Researcher: The target is a bacterial HIT domain-containing protein, and the binder is a 71-residue minibinder.

Target sequence: MSTIFSKIIAGEIPSFKIYEDDFVFAFLDIFPQQKGHTLIIPKIEIDHFSDVPPEYLNAMLSAAQKISKALQKATHCARVCAKFEGFEVPHCHFHLIPAHSIEDSNFQSVPRADDAELADLQAKIIQELSSEFSNISK

Starting binder: QNFDDMENYAFYMEMLYEYNRAVKDGDKDALREVYDKLKARRRLIENSTEPLAQDFVAQLDWLMEKVKPYI

The two are predicted to dock like this:
Amino acid sequence: MSTIFSKIIAGEIPSFKIYEDDFVFAFLDIFPQQKGHTLIIPKIEIDHFSDVPPEYLNAMLSAAQKISKALQKATHCARVCAKFEGFEVPHCHFHLIPAHSIEDSNFQSVPRADDAELADLQAKIIQELSSEFSNISK
Amino acid sequence: QNFDDMENYAFYMEMLYEYNRAVKDGDKDALREVYDKLKARRRLIENSTEPLAQDFVAQLDWLMEKVKPYI
């Protein structure tokens, strides 16, 4: 049976998608540790990041660099903290957390974010990503 | 009753996050509450015709099995 994240990739479960290519899918966490908390997932159902084939991991990190620049512009964070944890869904996911302090990147129970606020942030991040991809060929 | 796929996804992720927190903190009362909420949602959706309802039933059962050893 496919994971919940595979269902998000397939569009069967709606998401606040901000980026997608042949190897990866990225979307906003609906229980964000900080505004703009993003999940990058590989388009392969493998639980632990150490088991993910290199081509998928490389694509995840490449997307993470571009998405992090867009997140910094969209949220005005001091830095984007990035980590694998993987205790929630048995499908590898890379967290990008816009933060102003070390405490901002700690995982804790948080409320579900408002959908309208997520949609507004999604649009802003996509706009910033368009600028980042326009500069890629250089 | 009429929980669509997005609402079931949000519910499941909320239960997962609380399960992980409660295990970390050794909070058996919270783990019991998570179990009860999973069981209640399962009852509400087990006969639903929503496209992913049975997939969510399976996910709820899976998480209930992970909670059981703590309660």

What is the site like?

Modeller: Target Ile4, Ile8, Ile13, Pro14, Ile30 and Phe31 form a hydrophobic surface, bordered by charged residues such as Lys7, Glu88 and Arg112. The binder meets it with helices 1 and 3. All structures and binding effects here are computed, not measured. Each variant is compared with the parent, the best design so far.

Researcher: Binder Met6 touches target Pro14 and Ile30, Leu52 touches Lys7, Glu12 and Ile13, and Asp55 forms a salt bridge with Lys7. Is the Met6Gln, Leu52Phe, Asp55Glu variant predicted to bind better?

Modeller: No, far worse, and it has no reliable placement on the target. Polar glutamine may suit the hydrophobic surface poorly, but any of the three could be responsible.

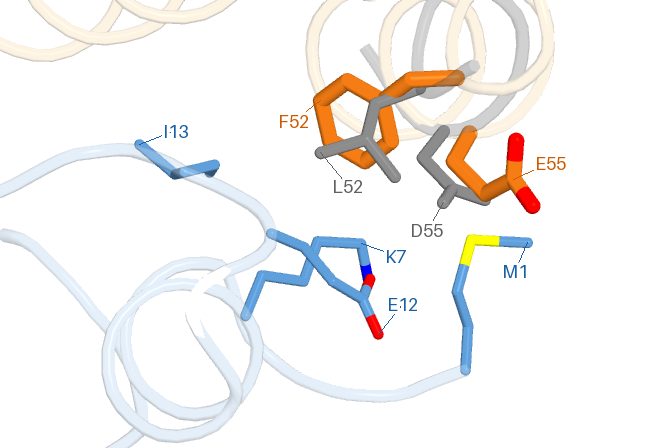
Binder Leu52Phe and Asp55Glu, overlaid on the parent's pose near target Lys7, Glu12 and Ile13, with old side chains gray, new ones orange and target residues blue. Each close-up shows one of several predicted models, with close polar atoms joined by dashes; some don't hold up in repeat predictions, and the text doesn't count them.

Researcher: Binder Tyr9 lies against target Ile4, Ile8, Ile13 and Ile30, Ala10 against Arg112, and Asn20 hydrogen-bonds to the Phe87 backbone. True or false: Tyr9Ala, Ala10Lys and Asn20Ile together would outperform the parent.

Modeller: False, the variant is predicted to underperform badly, and its pose is uncertain. Removing a ring from among the isoleucines and putting lysine beside arginine are both plausible costs.

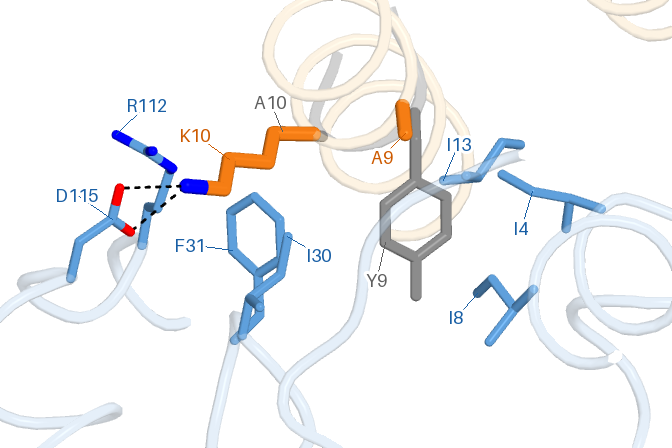
Binder Tyr9Ala and Ala10Lys near target Ile4, Ile8, Ile13, Ile30 and Arg112.

Researcher: Binder Glu7 pairs with target Arg112, Met13 touches Phe31 and Val89, and Gln59 touches Ile4. Can Glu7Asp, Met13Ile and Gln59Met be regarded as beneficial?

Modeller: No, the set is predicted to be detrimental. No dependable pose emerges, though branched isoleucine may fit less readily than flexible methionine.

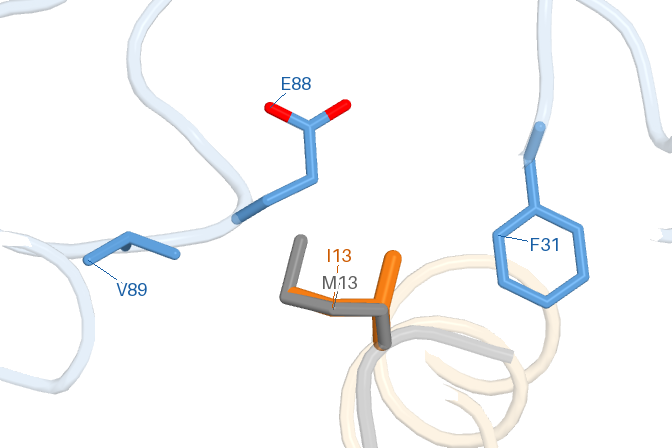
Binder Met13Ile near target Phe31, Glu88 and Val89.

Researcher: Binder Tyr17 hydrogen-bonds to target Asp29 and touches Phe31 and Glu88. How does Tyr17Arg rank when combined with Tyr9Lys at the isoleucines and Ala10Met beside Arg112?

Modeller: Far below the parent in predicted binding, without a trustworthy pose. Trading two interface rings for positive charges probably sacrifices hydrophobic packing.

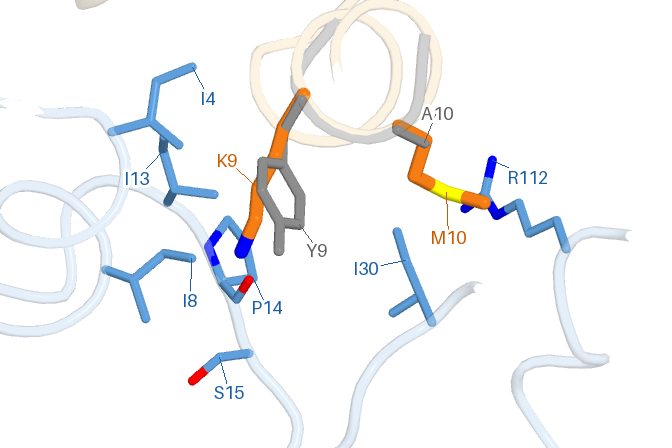
Binder Tyr9Lys and Ala10Met, overlaid on the parent's pose near target Ile4, Ile8, Ile13, Ile30 and Arg112.

Researcher: Binder Glu14 rests on target Phe31, and Phe56 on Ile4 and Ile13, which Tyr9 also touches. What happens to affinity with Tyr9Met, Glu14Lys and Phe56Tyr?

Modeller: Predicted affinity falls sharply, and the placement is unclear. Every variant lacking Tyr9 has fared badly, suggesting its ring matters, although other replacements always accompany its loss.

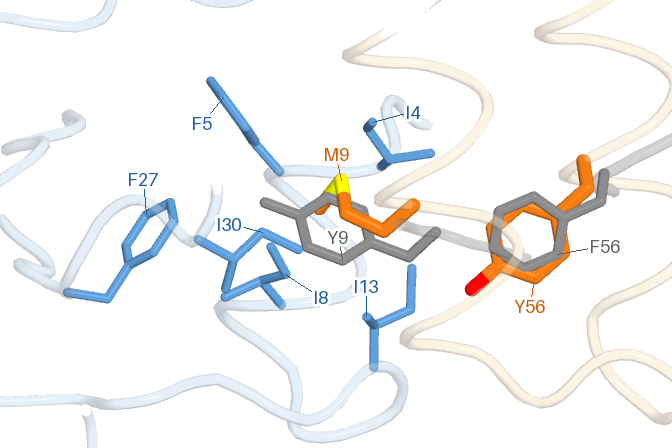
Binder Tyr9Met and Phe56Tyr near target Ile4, Ile8, Ile13 and Ile30.

Researcher: Binder Asp5 only grazes target Glu12, and Arg21 grazes Ser109. Should I expect Asp5Ser with Arg21Tyr to boost binding?

Modeller: Yes, a boost is predicted, and this becomes the parent. Ser5 hydrogen-bonds to the Glu12 backbone and touches Ile13. Tyr21 hydrogen-bonds to the Gln108 backbone and lies against Gln108 and Ser109. Binder Glu18 and Asn20 lose their hydrogen bonds to Ser109 and Phe87. The new contacts, and removing an acid beside Glu12, may outweigh that.

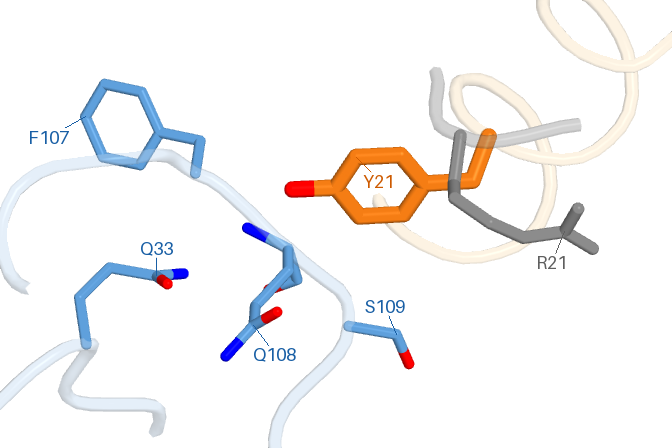
Binder Arg21Tyr near target Phe107, Gln108 and Ser109.

Researcher: Binder Thr49, in a loop, has no lasting target contact. Is Thr49Asp predicted to bind better?

Modeller: No, comparably, so Thr49 stays. Aspartate makes no lasting contact either, which probably explains the tie, although binder Phe56 picks up target Ile13.

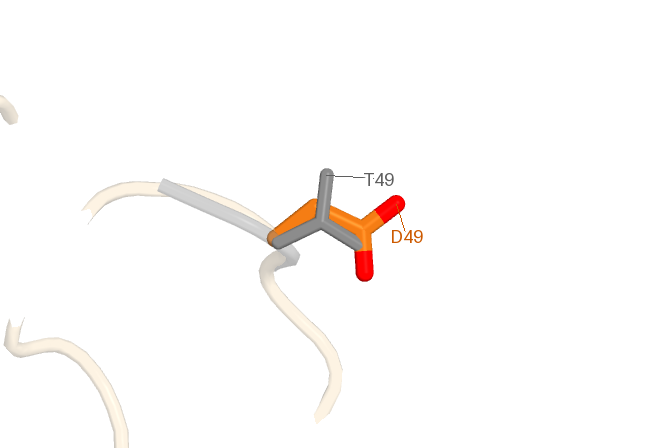
Binder Thr49Asp, with no target residue near enough to draw.

Researcher: Binder Ser5 holds the target Glu12 backbone, Glu14 touches Phe31, and Tyr21 holds the Gln108 backbone. True or false: Ser5Lys, Glu14Phe and Tyr21Ser would outperform the parent.

Modeller: False, it is predicted to do much worse. Lys5 keeps the hydrogen bond but loses Ile13, Phe14 still touches Phe31, and Ser21 has no steady contact. Binder Met6 also loses Ile30. Thinner packing toward both ends of the helix may be the cause.

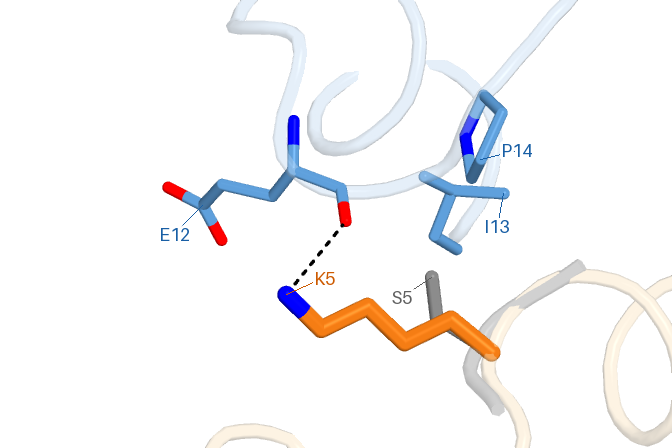
Binder Ser5Lys near target Glu12, Ile13 and Pro14.

Researcher: With binder Ser5 against target Glu12 and Ile13, Glu14 against Phe31, and loop residue Glu50 making no steady contact, can Ser5Phe, Glu14Met and Glu50Asp be considered beneficial?

Modeller: No, they are predicted to be strongly detrimental. A ring might crowd the space serine occupies, but the pose is too uncertain to tell.

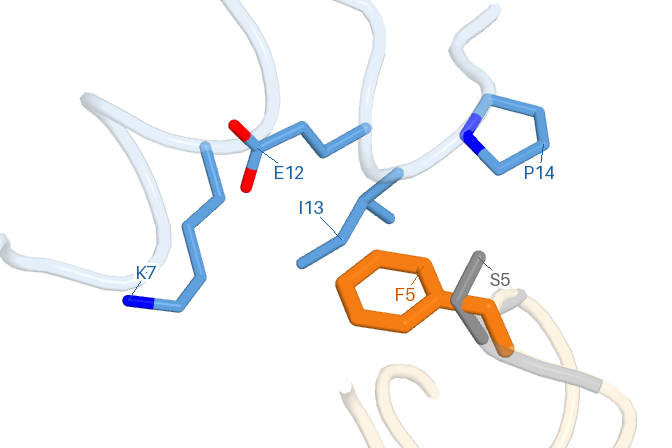
Binder Ser5Phe, overlaid on the parent's pose near target Glu12, Ile13 and Pro14.

Researcher: How does Glu14Phe alone rank, at the binder position touching target Phe31?

Modeller: Level with the parent in the predictions, so Glu14 stays. The ring touches Phe31 as glutamate does, and binder Glu18 regains its hydrogen bond to Ser109. This points to Ser5Lys or Tyr21Ser as the likelier cause of the earlier three-way decline.

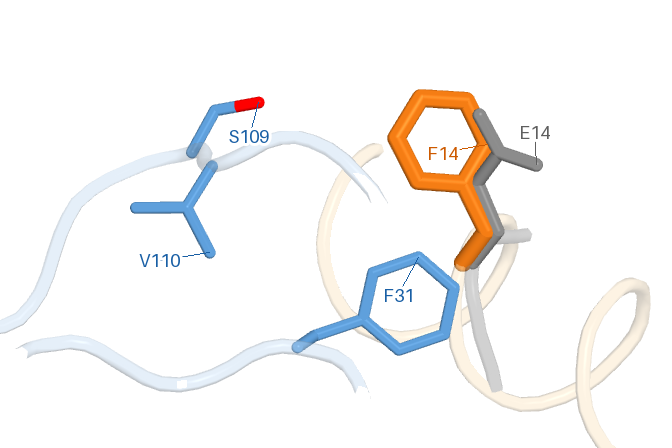
Binder Glu14Phe near target Phe31 and Ser109.

Researcher: What happens to affinity with Ser5Val and Glu7Arg, where the binder hydrogen-bonds to target Glu12 and pairs with Arg112?

Modeller: Predicted affinity falls. Val5 touches Ile13 but loses the hydrogen bond, and Arg7 makes no steady contact. Binder Met6 also loses Pro14, and Leu52 loses Ile13. The missing hydroxyl or repulsion between the arginines could be responsible.

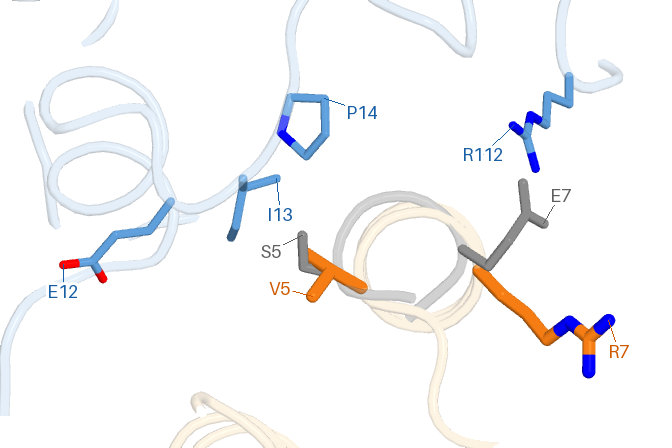
Binder Ser5Val and Glu7Arg near target Glu12, Ile13 and Arg112.

Researcher: Binder Ser5 sits by target Glu12 and Ile13, and Ala10 by Arg112. Should I expect a boost from Ser5Lys with Ala10Gly?

Modeller: No, expect a steep decline. Lys5 again keeps its hydrogen bond without touching Ile13, and binder Met6 again loses Ile30. Gly10 only brushes Ile30, Phe31 and Arg112. Lysine may disturb the local fit, while glycine may loosen the helix.

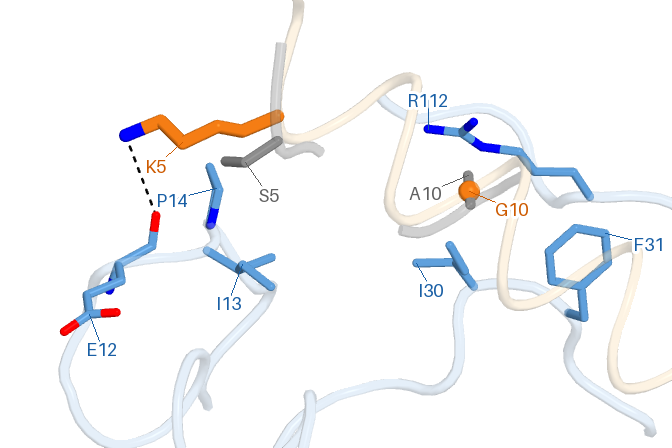
Binder Ser5Lys and Ala10Gly near target Glu12, Ile13, Ile30, Phe31 and Arg112.

Researcher: Binder Met6 touches target Pro14 and Ile30. Is Met6Phe predicted to bind better?

Modeller: Yes, and it becomes the parent. Phe6 keeps those contacts and reaches target Phe16. Binder Asn20 regains its hydrogen bond to the Phe87 backbone, and Phe56 touches Ile13. A broad ring probably covers this hydrophobic patch more fully.

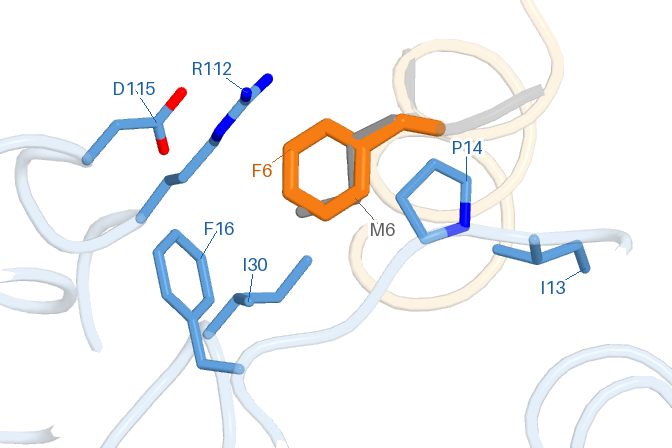
Binder Met6Phe near target Pro14, Phe16 and Ile30.

Researcher: True or false: Phe6Leu, at that binder position against target Pro14, Phe16 and Ile30, would outperform the parent.

Modeller: False, it is predicted to underperform. Leu6 retains only Pro14, while binder Asn20 loses its bond to Phe87 and Phe56 loses Ile4. Hydrophobicity alone seems insufficient without the reach to span the patch.

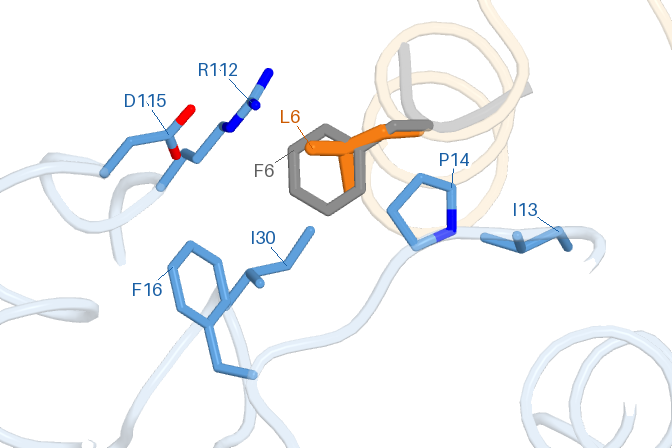
Binder Phe6Leu near target Pro14, Phe16 and Ile30.

Researcher: Binder Glu7 pairs with target Arg112, Leu16 touches Glu88, and Tyr21 lies along Phe107, Gln108 and Ser109, hydrogen-bonding to the Gln108 backbone. Can Glu7Ala, Leu16Ala and Tyr21Arg be regarded as beneficial?

Modeller: Yes, together they are predicted to be beneficial, and all are carried forward. Ala7 loses the salt bridge, Ala16 still touches Glu88, and Arg21 retains only Ser109. Elsewhere, binder Tyr9 and Met13 reach target Phe5, and Tyr12 hydrogen-bonds to the Glu88 backbone. Binder Phe6 loses Phe16, Met13 loses Val89, and Asn20 loses its bond to Phe87. A smaller residue at 16 may let the helix settle differently, but no replacement is isolated.

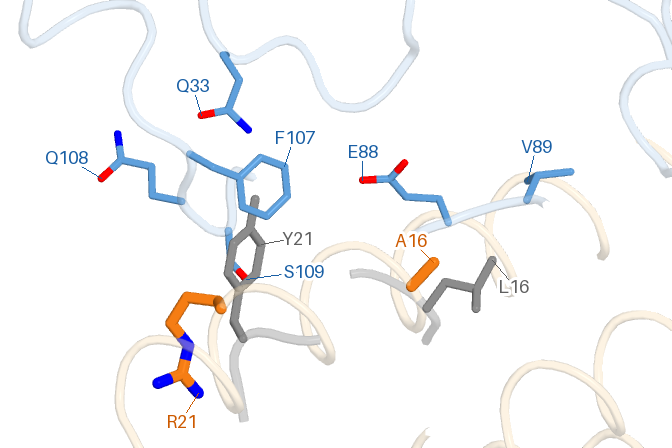
Binder Tyr21Arg and Leu16Ala near target Glu88, Phe107, Gln108 and Ser109.

Researcher: Binder Glu14 touches target Phe31, Glu18 hydrogen-bonds to Ser109, and Gln59 touches Ile4. How do Glu14Ala, Glu18Asp and Gln59Arg rank?

Modeller: Far below the parent in predicted binding. Each new residue keeps its partner, so those contacts do not explain it. Binder Met13 regains Val89, but Tyr9 loses Phe5, Arg21 loses Ser109, and Lys24 loses a hydrogen bond to the Phe107 backbone, perhaps reflecting a shifted helix.

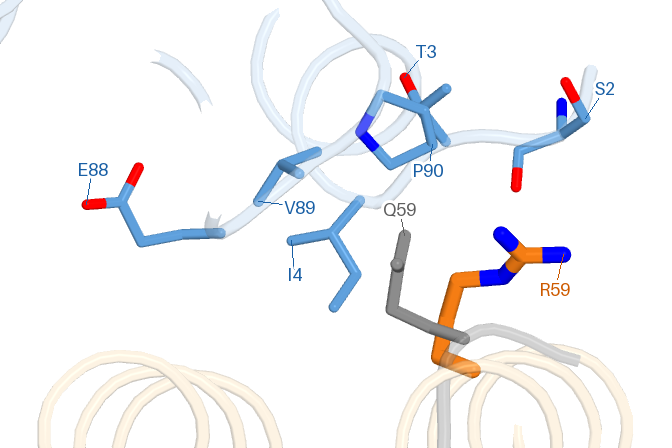
Binder Gln59Arg near target Ile4, Glu88, Val89 and Pro90.

Researcher: Which design is best overall?

Modeller: The one carrying Asp5Ser, Met6Phe, Glu7Ala and Leu16Ala, with position 21 back at arginine. It is predicted to bind far better than the start, with a confidently modelled interface.

Final binder: QNFDSFANYAFYMEMAYEYNRAVKDGDKDALREVYDKLKARRRLIENSTEPLAQDFVAQLDWLMEKVKPYI

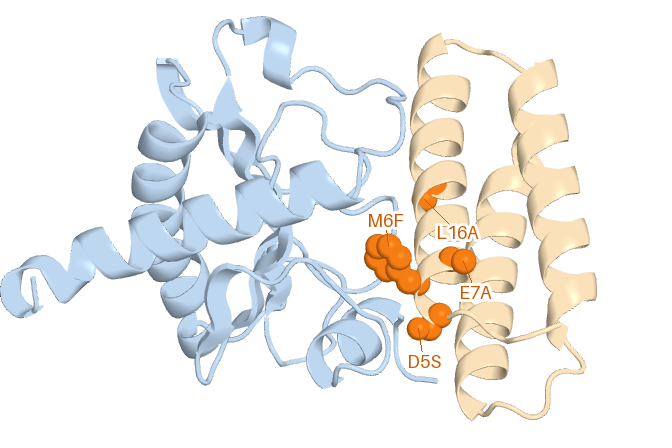
The final complex, with the target pale blue, the binder pale orange and side chains that differ from the start as orange spheres.

Researcher: What does this target want from a binder?

Modeller: The predictions favor a hydrophobic center: binder Phe6 against target Pro14 and Ile30, Tyr9 among the isoleucines and Phe5, Met13 against Phe5 and Phe31, and Phe56 against Ile4 and Ile13. Phe6 has the clearest support, since single replacements put it above methionine and leucine.

Around that center, they favor a small hydrogen-bonding serine at binder position 5 and alanines at 10 and 16, though this evidence comes from combined replacements. The best design also has binder Tyr12 and Asn20 hydrogen-bonding to target Glu88, Tyr17 to Asp29, Glu18 to Ser109 and Lys24 to Phe107, while Asp55 pairs with Lys7. The salt bridge to Arg112 appears dispensable, and neither a ring at 14 nor an acid at 49 adds anything.

The predictions argue against leucine at binder position 6 and, less directly, against removing Tyr9, enlarging Ser5, putting glycine at 10, or placing positive charge beside target Arg112.